Researcher: How does an antibody grip a site made mostly of loops, where prolines and aromatic rings lie among charged side chains and exposed backbone? The target is a DUF6171 family protein from Paenibacillus: MKISEAKIALLVEMASRSRPAVEDAEYERRVSICADCPGLQYGKTCRYCGCLVQVRAKLVESTCPFPYEPRWT

The starting antibody Fv is: VH: QVQLQETGGGLVQPGASMKLSCKASGFTDDGHYVYWVRQRPGQGLEWVAWIIMYNEDTDYNDKVKGRATITRDTSSNTAYLQMSSLTSEDTAVYYCARLDTRGLYWGQGTTVTVSS VL: DIVLTQTPLTLPVSPGQRATISCRASQSLLKSGINLLQWYQQKPGQPPKLLVYWGSKLFSGVPARFSGSGSGTDFTLTIHPVEPEDFATYFCQQDFSIRMTFGGGTKLEIK

Predicted complex (target, then binder):
């Protein structure tokens, strides 16, 4: 999948405006966990939900979709 | 309670088409893979196709590519498998399975019998 | 696709004994420190039931007599002691690829 960083940033911003967002420290923590995850595809998406990791990680409501043992909560 | 129920199996003639349904209930997450996995009589399990319910990305086993189509209906939380040009090699129990944080959840299966 | 080869195909054992089942993968299933291989039990007319995930982690509710070991390409499921309810077919399954594959199965039979 080829999506620009600018488009990712826009999607994160849109998600954070429409739904509760986590604090920056928690966001960065979640993203860093995804960066070292076997489920990461193309550096950007999680194979287990098909979603952009940065968008999913930004939302308070989200949980990690990693099977058996979610990597963040 | 999470449940998956397959329907649409039965007896079909060679060369015919089939459409199987996988209805999920009790799931609260919309980002799941739905897999179709089949098991021929006395044989092991063979992946057939998957769809990501969120974005409709799909992939197919080479043995069914070109004659299989997997689709979804998000309003009913249902995935479908259509296959055409059926042969006796397609006789199997067809399971749907949904991957989430507890691993693969399996339905009870629906049996497709292709006979002349 | 990733090929999983199980041995033996049929394993006769008596209750109380140890059963050992092997699964070999055509490539390493180790990714980011995790072995992406599962073990399932299947009884006739039923869907598979998960026993072990990530090569060695026992799934919730599964009796402690089941254990998994191995890494990379070579994996083992051990049942000790074998109980009467354990006579069934066992499959390994990989999700290293989203194009998942299964081993051919090992039928555990009463001796």
């Amino acid at each position: 999948m080829k999506i620009s960083e600018a488009k990712i940033a826009l999607l994160v911003e849109m998600a954070s405006r429409s739904r509760p967002a986590v604090e920056d420290a928690e966001y960065e923590r979640r993203v860093s966990i995804c960066a070292d995850c076997p489920g990461l595809q193309y550096g950007k998406t999680c194979r287990y939900c098909g979603c952009l990791v940065q968008v999913r990680a930004k939302l308070v409501e989200s949980t990690c979709p990693f099977p058996y043992e979610p990597r963040w909560t | 309670q999470v449940q998956l129920q397959e329907t649409g199996g039965g007896l079909v003639q060679p060369g015919a088409s089939m459409k199987l349904s996988c209805k999920a209930s009790g799931f609260t997450d919309d980002g799941h893979y739905v897999y179709w996995v089949r098991q021929r009589p006395g044989q092991g399990l063979e992946w057939v196709a998957w769809i990501i319910m969120y974005n409709e990305d799909t992939d197919y086993n080479d043995k069914v590519k070109g004659r299989a189509t997997i689709t979804r209906d998000t309003s009913s939380n249902t995935a479908y498998l259509q296959m055409s040009s059926l042969t006796s090699e397609d006789t199997a129990v067809y399971y749907c399975a949904r991957l989430d944080t507890r691993g693969l959840y399996w339905g009870q299966g629906t049996t497709v019998t292709v006979s002349s | 696709d990733i090929v999983l080869t199980q041995t033996p195909l049929t394993l006769p054992v008596s209750p109380g004994q140890r059963a050992t089942i092997s699964c070999r993968a055509s490539q390493s299933l180790l990714k980011s420190g995790i072995n992406l291989l599962q073990w399932y039990q299947q009884k006739p007319g039923q869907p598979p039931k998960l026993l072990v995930y990530w090569g060695s982690k026992l799934f919730s509710g599964v009796p402690a007599r089941f254990s998994g070991s191995g890494s990379g390409t070579d994996f083992t499921l051990t049942i000790h002691p074998v109980e009467p309810e354990d006579f069934a077919t066992y499959f390994c399954q990989q999700d290293f690829s989203i194009r998942m594959t299964f081993g051919g199965g090992t039928k555990l039979e009463i001796k």

Modeller: All structures and outcomes here are computed, not measured. H: and L: mark the binder's heavy and light chains, target residues have no prefix, and numbering is sequential along each chain.

Initially, H:Tyr33 and CDR-L3 meet Arg47, CDR-L1 covers Pro38, and CDR-H3 lies along the loop from Pro65 to Pro70. L:Tyr53 and L:Trp54 rest against Tyr68 and Glu69, and L:Lys57 forms a salt bridge with Glu69.

Researcher: Call the best design so far the baseline. How does binding shift, if at all, with H:H32G/H:R102K?

Modeller: It isn't predicted to shift appreciably, so the baseline stays. In CDR-H1, H:His32 only brushes Tyr48, and glycine brushes Cys49. In CDR-H3, arginine and lysine alike graze Tyr68. Neither position appears to contribute much.

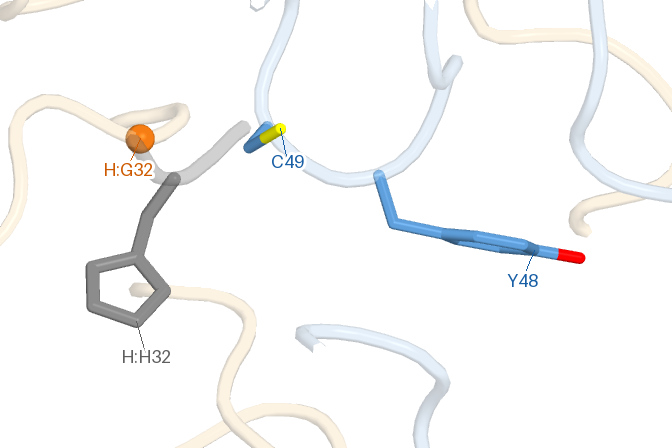
H:H32G beside Tyr48 and Cys49, with the old side chain gray, the new orange and target residues blue. Each close-up shows one of several predicted models, with close polar atoms joined by dashes; the discussion ignores those that don't recur across predictions.

Researcher: Would H:Y54H/L:Y53Q be a stronger or weaker candidate?

Modeller: Far weaker, the prediction suggests. H:Tyr54 in CDR-H2 is peripheral, but the framework residue L:Tyr53 lies against Tyr68 and Glu69 and hydrogen-bonds to the latter. Losing that ring is the likelier cause, though the variant has no reliable pose to inspect.

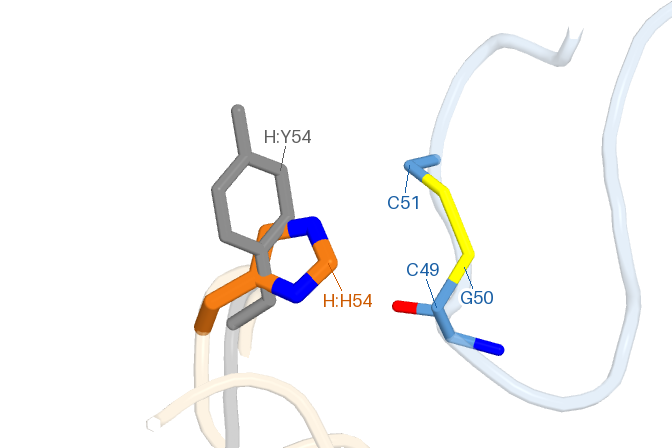
H:Y54H, laid onto the earlier design's pose, with Cys49, Gly50 and Cys51.

Researcher: What happens with H:G31I/L:I98D?

Modeller: Predicted binding improves, and this becomes the baseline. In CDR-H1, isoleucine settles against Cys49 and Arg56, where glycine offers almost nothing. Nearby, H:Ile52 gains contact with Cys49, and H:Asn55 bonds to the Gly50 backbone. In CDR-L3, aspartate gives up isoleucine's packing against Arg47, though its charge may suit that neighbour. Either swap could be responsible.

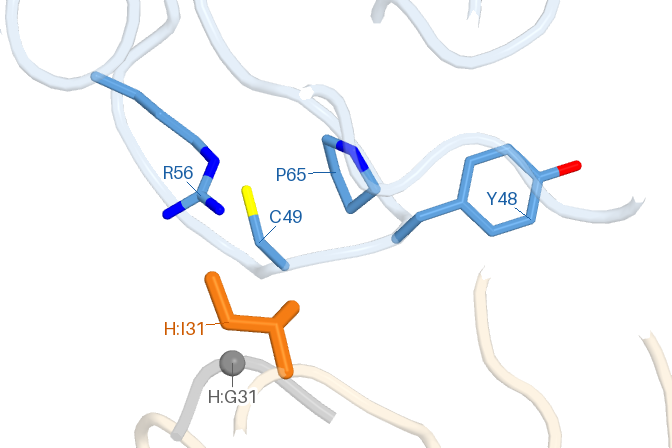
H:G31I with Tyr48, Cys49, Arg56 and Pro65.

Researcher: How should H:Y54R/L:I34N rank?

Modeller: Far below the baseline in predicted binding. H:Arg54 stays peripheral, like the tyrosine. L:Ile34 in CDR-L1 covers Pro38 and Phe66, whereas asparagine scarcely reaches Pro38, plausibly a poor trade on a nonpolar patch. The heavy chain's newly gained contacts with Arg56 through H:Ile31, and with Cys49 and Gly50 through CDR-H2, also go, although H:Asp30 now pairs with Arg56.

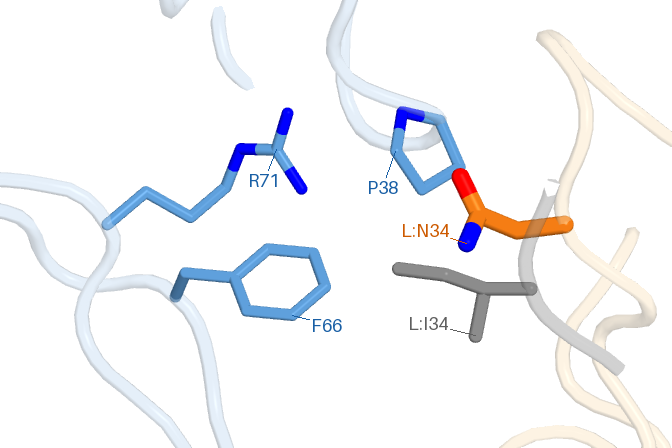
L:I34N with Pro38, Phe66 and Arg71.

Researcher: Evaluate H:N55Y/H:T101V against the baseline.

Modeller: It is predicted to underperform badly. H:Tyr55 trades asparagine's hydrogen bond to the Gly50 backbone for packing against Gly50 and Cys51, while H:Ile31 loses Arg56 and H:Ile52 loses Cys49. H:Val101 keeps threonine's contacts with Pro65, Pro70 and the Tyr68 backbone, so suspicion falls on the bulky tyrosine.

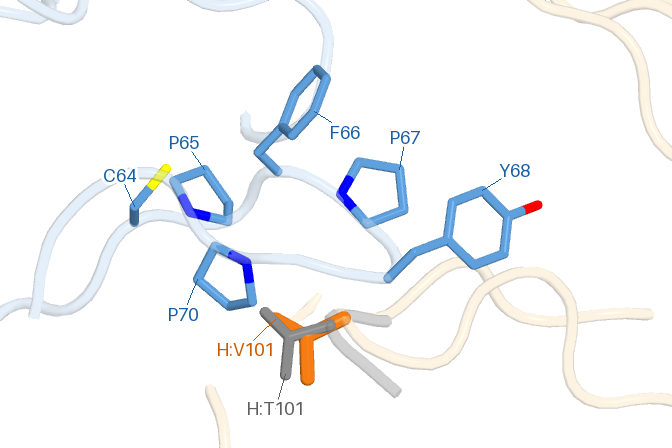
H:T101V with Pro65, Tyr68 and Pro70.

Researcher: Does binding shift with H:L99G/L:F96L?

Modeller: It shifts downward in the prediction. Glycine removes the CDR-H3 leucine that rests on Pro67 and may loosen the loop. L:Leu96 keeps phenylalanine's bond to Arg47, which uses the binder's backbone, so the glycine seems the costlier swap.

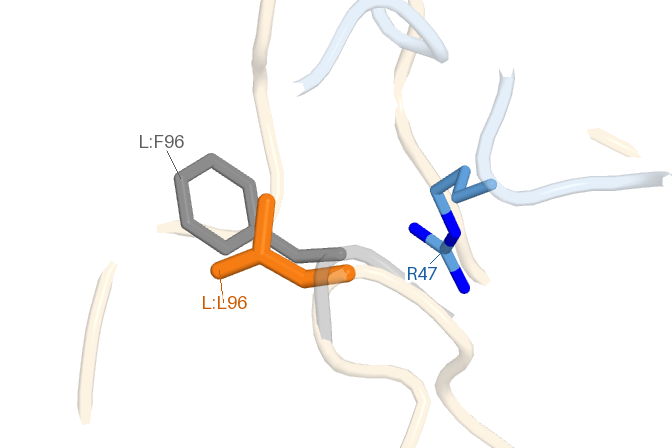
L:F96L with Arg47.

Researcher: Is H:I52Y/L:Y53T a stronger or weaker candidate?

Modeller: Much weaker, as modelled. H:Tyr52 retains contact with Cys49 and adds hydrogen bonds to the Cys49 and Gly50 backbone, but H:Asn55 loses its bond and H:Ile31 loses Arg56. L:Thr53 still meets Tyr68 but drops both the packing and the hydrogen bond with Glu69. The gains apparently cannot cover these losses.

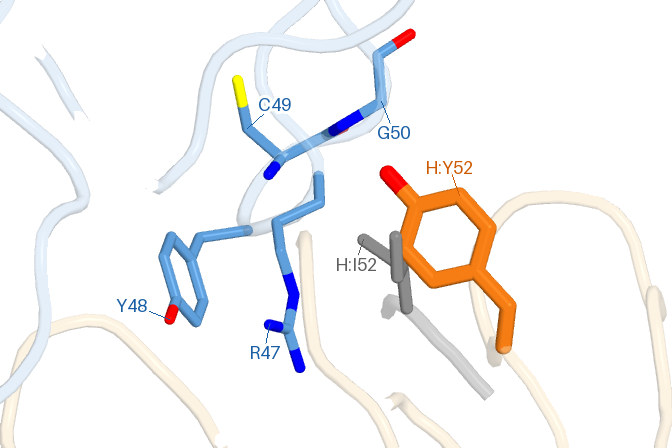
H:I52Y with Arg47, Tyr48, Cys49 and Gly50.

Researcher: What happens when the binder carries L:Y53N/L:D98E?

Modeller: Predicted binding deteriorates sharply. No dependable pose emerges, so the new contacts are unknown. Glutamate preserves the charge of L:Asp98, which only skirts Gln41 and Arg47, whereas asparagine removes the ring against Tyr68 and Glu69. That again suggests L:Tyr53 matters.

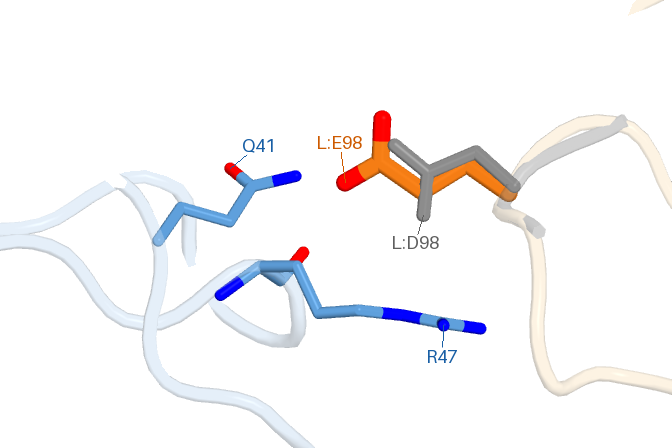
L:D98E, laid onto the earlier design's pose, with Gln41 and Arg47.

Researcher: Where does L:S32K/L:F96L rank?

Modeller: Above the baseline in predicted binding, so both swaps carry forward. L:Ser32 in CDR-L1 meets only Pro38. Lysine stretches along Asp36, Cys37 and Pro38 and forms a salt bridge with Asp36. L:Leu96 preserves the backbone bond to Arg47, making the new charge pair the likelier explanation, though it isn't isolated.

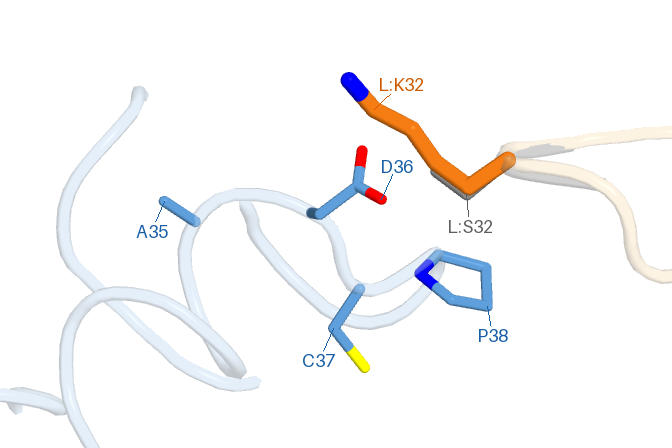
L:S32K with Asp36, Cys37 and Pro38.

Researcher: How does H:I52V/H:L99I compare with this baseline?

Modeller: It is expected to underperform by a wide margin. The shorter H:Val52 nearly loses Cys49, while H:Ile31 parts from Arg56 and H:Asn55 from Gly50. H:Ile99 keeps leucine's contacts with Tyr48 and Pro67, and L:Asp98 even gains a salt bridge with Arg47. The fit around Cys49 may be sensitive to a single methyl group.

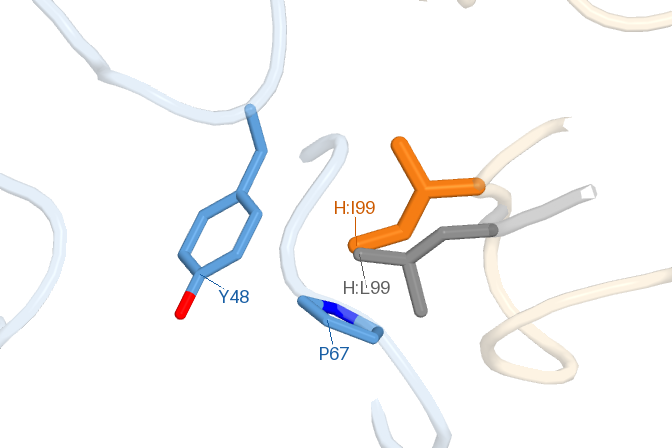
H:L99I with Tyr48 and Pro67.

Researcher: Which way, if any, does binding shift with L:I34K/L:S97G?

Modeller: Downward, by prediction. L:Lys34 keeps isoleucine's contact with Phe66 but loses Pro38 and brings a positive charge near Arg71. Repulsion and lost packing plausibly outweigh the backbone bond that L:Gly97 makes to Arg47, which serine only grazes in the baseline.

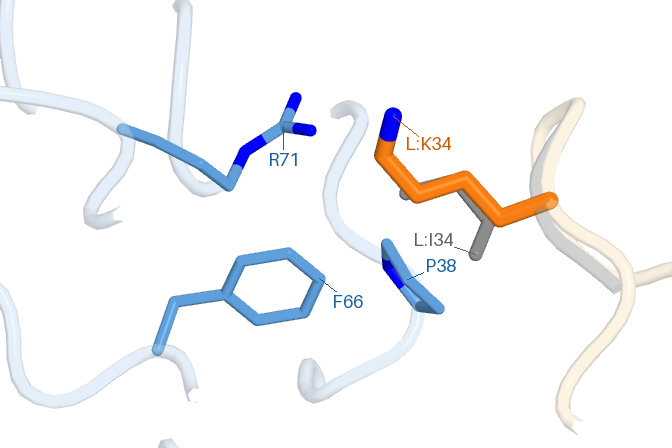
L:I34K with Pro38, Phe66 and Arg71.

Researcher: Would H:D100F/L:D98L be stronger or weaker?

Modeller: Far weaker, the prediction indicates. H:Asp100 sits at the edge of Pro67 and Tyr68, and phenylalanine finds no lasting contact. L:Leu98 lies more closely against Arg47 than aspartate does, but cannot complement its charge. Elsewhere, H:Ile31 loses Cys49 and Arg56, and H:Asn55 loses Gly50, so the harm may be indirect.

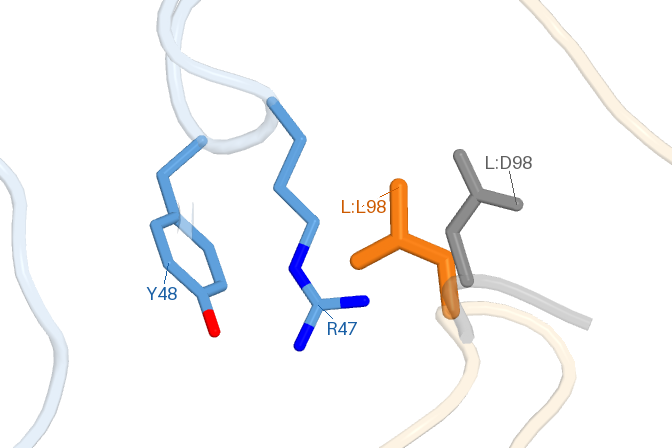
L:D98L with Arg47 and Tyr48.

Researcher: What does H:L104V/L:L36F do to binding?

Modeller: Modelled binding improves, giving a new baseline. In CDR-L1, phenylalanine rests on Pro38, which leucine hardly reaches, and aromatic rings often suit proline. H:Val104, like leucine, only brushes Tyr68, but H:Leu99 now meets that residue and H:Asp100 bonds to it backbone to backbone. Some heavy-chain contacts with Arg47, Tyr48 and Gly50 go. Either the added ring or a resettled CDR-H3 could explain the gain.

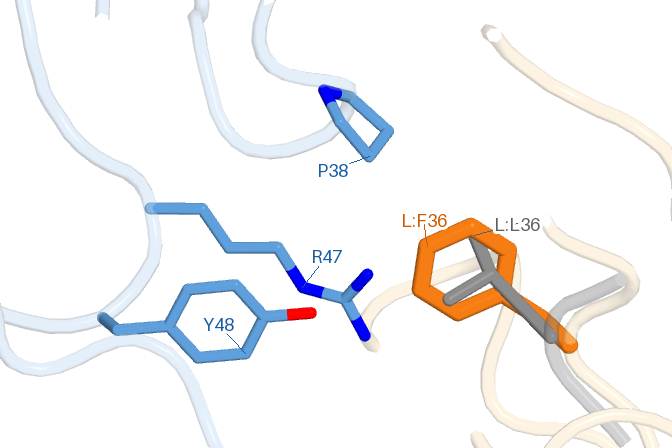
L:L36F with Pro38, Arg47 and Tyr48.

Researcher: How should the H:T101N/L:I34V trial rank?

Modeller: About level in predicted binding, so the baseline stands. H:Asn101 keeps Pro65 and Pro70, exchanging the backbone bond with Tyr68 for a bond to the Cys64 backbone. L:Val34 retains Phe66 and also meets Pro38, so a smaller nonpolar residue seems acceptable there.

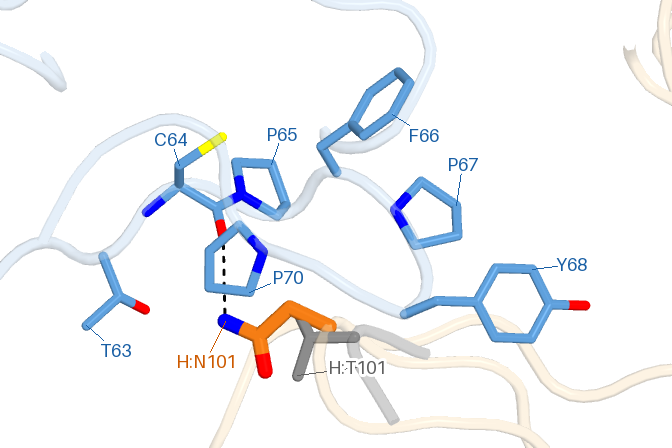
H:T101N with Cys64, Pro65, Tyr68 and Pro70.

Researcher: Evaluate H:Y54G/L:F59Y.

Modeller: It is predicted to roughly match the baseline and isn't kept. Glycine removes the faint contacts of H:Tyr54 with Cys49 and Arg56. In CDR-L2, tyrosine lies against Tyr68, which phenylalanine only skims. Unless the effects cancel, H:Tyr54 looks dispensable.

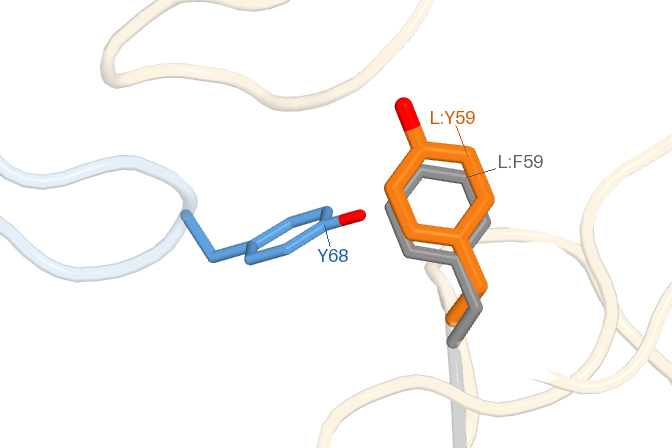
L:F59Y with Tyr68.

Researcher: Which design is best overall?

Modeller: The one carrying H:G31I/H:L104V/L:S32K/L:L36F/L:F96L/L:I98D, predicted to bind far better than the start: VH: QVQLQETGGGLVQPGASMKLSCKASGFTDDIHYVYWVRQRPGQGLEWVAWIIMYNEDTDYNDKVKGRATITRDTSSNTAYLQMSSLTSEDTAVYYCARLDTRGVYWGQGTTVTVSS VL: DIVLTQTPLTLPVSPGQRATISCRASQSLLKKGINFLQWYQQKPGQPPKLLVYWGSKLFSGVPARFSGSGSGTDFTLTIHPVEPEDFATYFCQQDLSDRMTFGGGTKLEIK

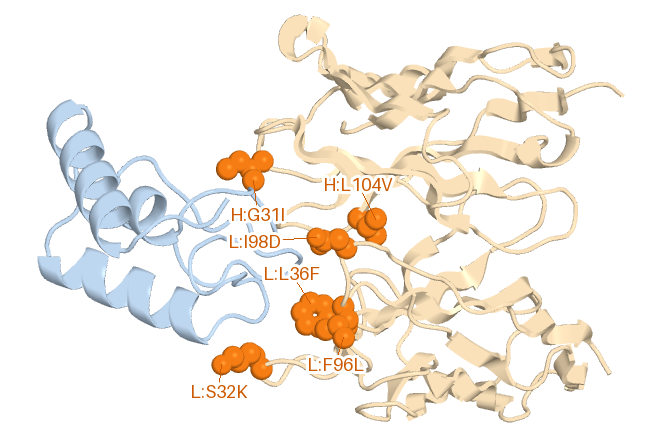
The final complex, with the target pale blue, the binder pale orange and side chains that differ from the start as orange spheres.

Researcher: What does this target want from a binder?

Modeller: The predictions favor aromatic rings at L:Tyr53 and L:Trp54 against Tyr68 and Glu69, with H:Leu99 and H:Thr101 covering the neighbouring prolines and the CDR-H3 backbone bonding to Tyr68. They favor nonpolar cover from L:Phe36 on Pro38, L:Ile34 or valine on Phe66, and H:Ile31 and H:Ile52 on Cys49, beside a small hydrogen-bonding H:Asn55. Opposite charges complete the fit: L:Lys32 with Asp36, L:Lys57 with Glu69, and L:Asp98 with Arg47, which H:Tyr33 and the CDR-L3 backbone also hold.

Because the swaps come in pairs, individual blame is inferred. Still, the predictions argue against replacing L:Tyr53 with a smaller polar residue, making L:Ile34 polar or positive, resizing H:Ile52, enlarging H:Asn55, stripping H:Leu99, or making H:Asp100 and L:Asp98 hydrophobic together. They also favor keeping H:Ile31 against Arg56, since every trial seen to lose that contact ranks far lower.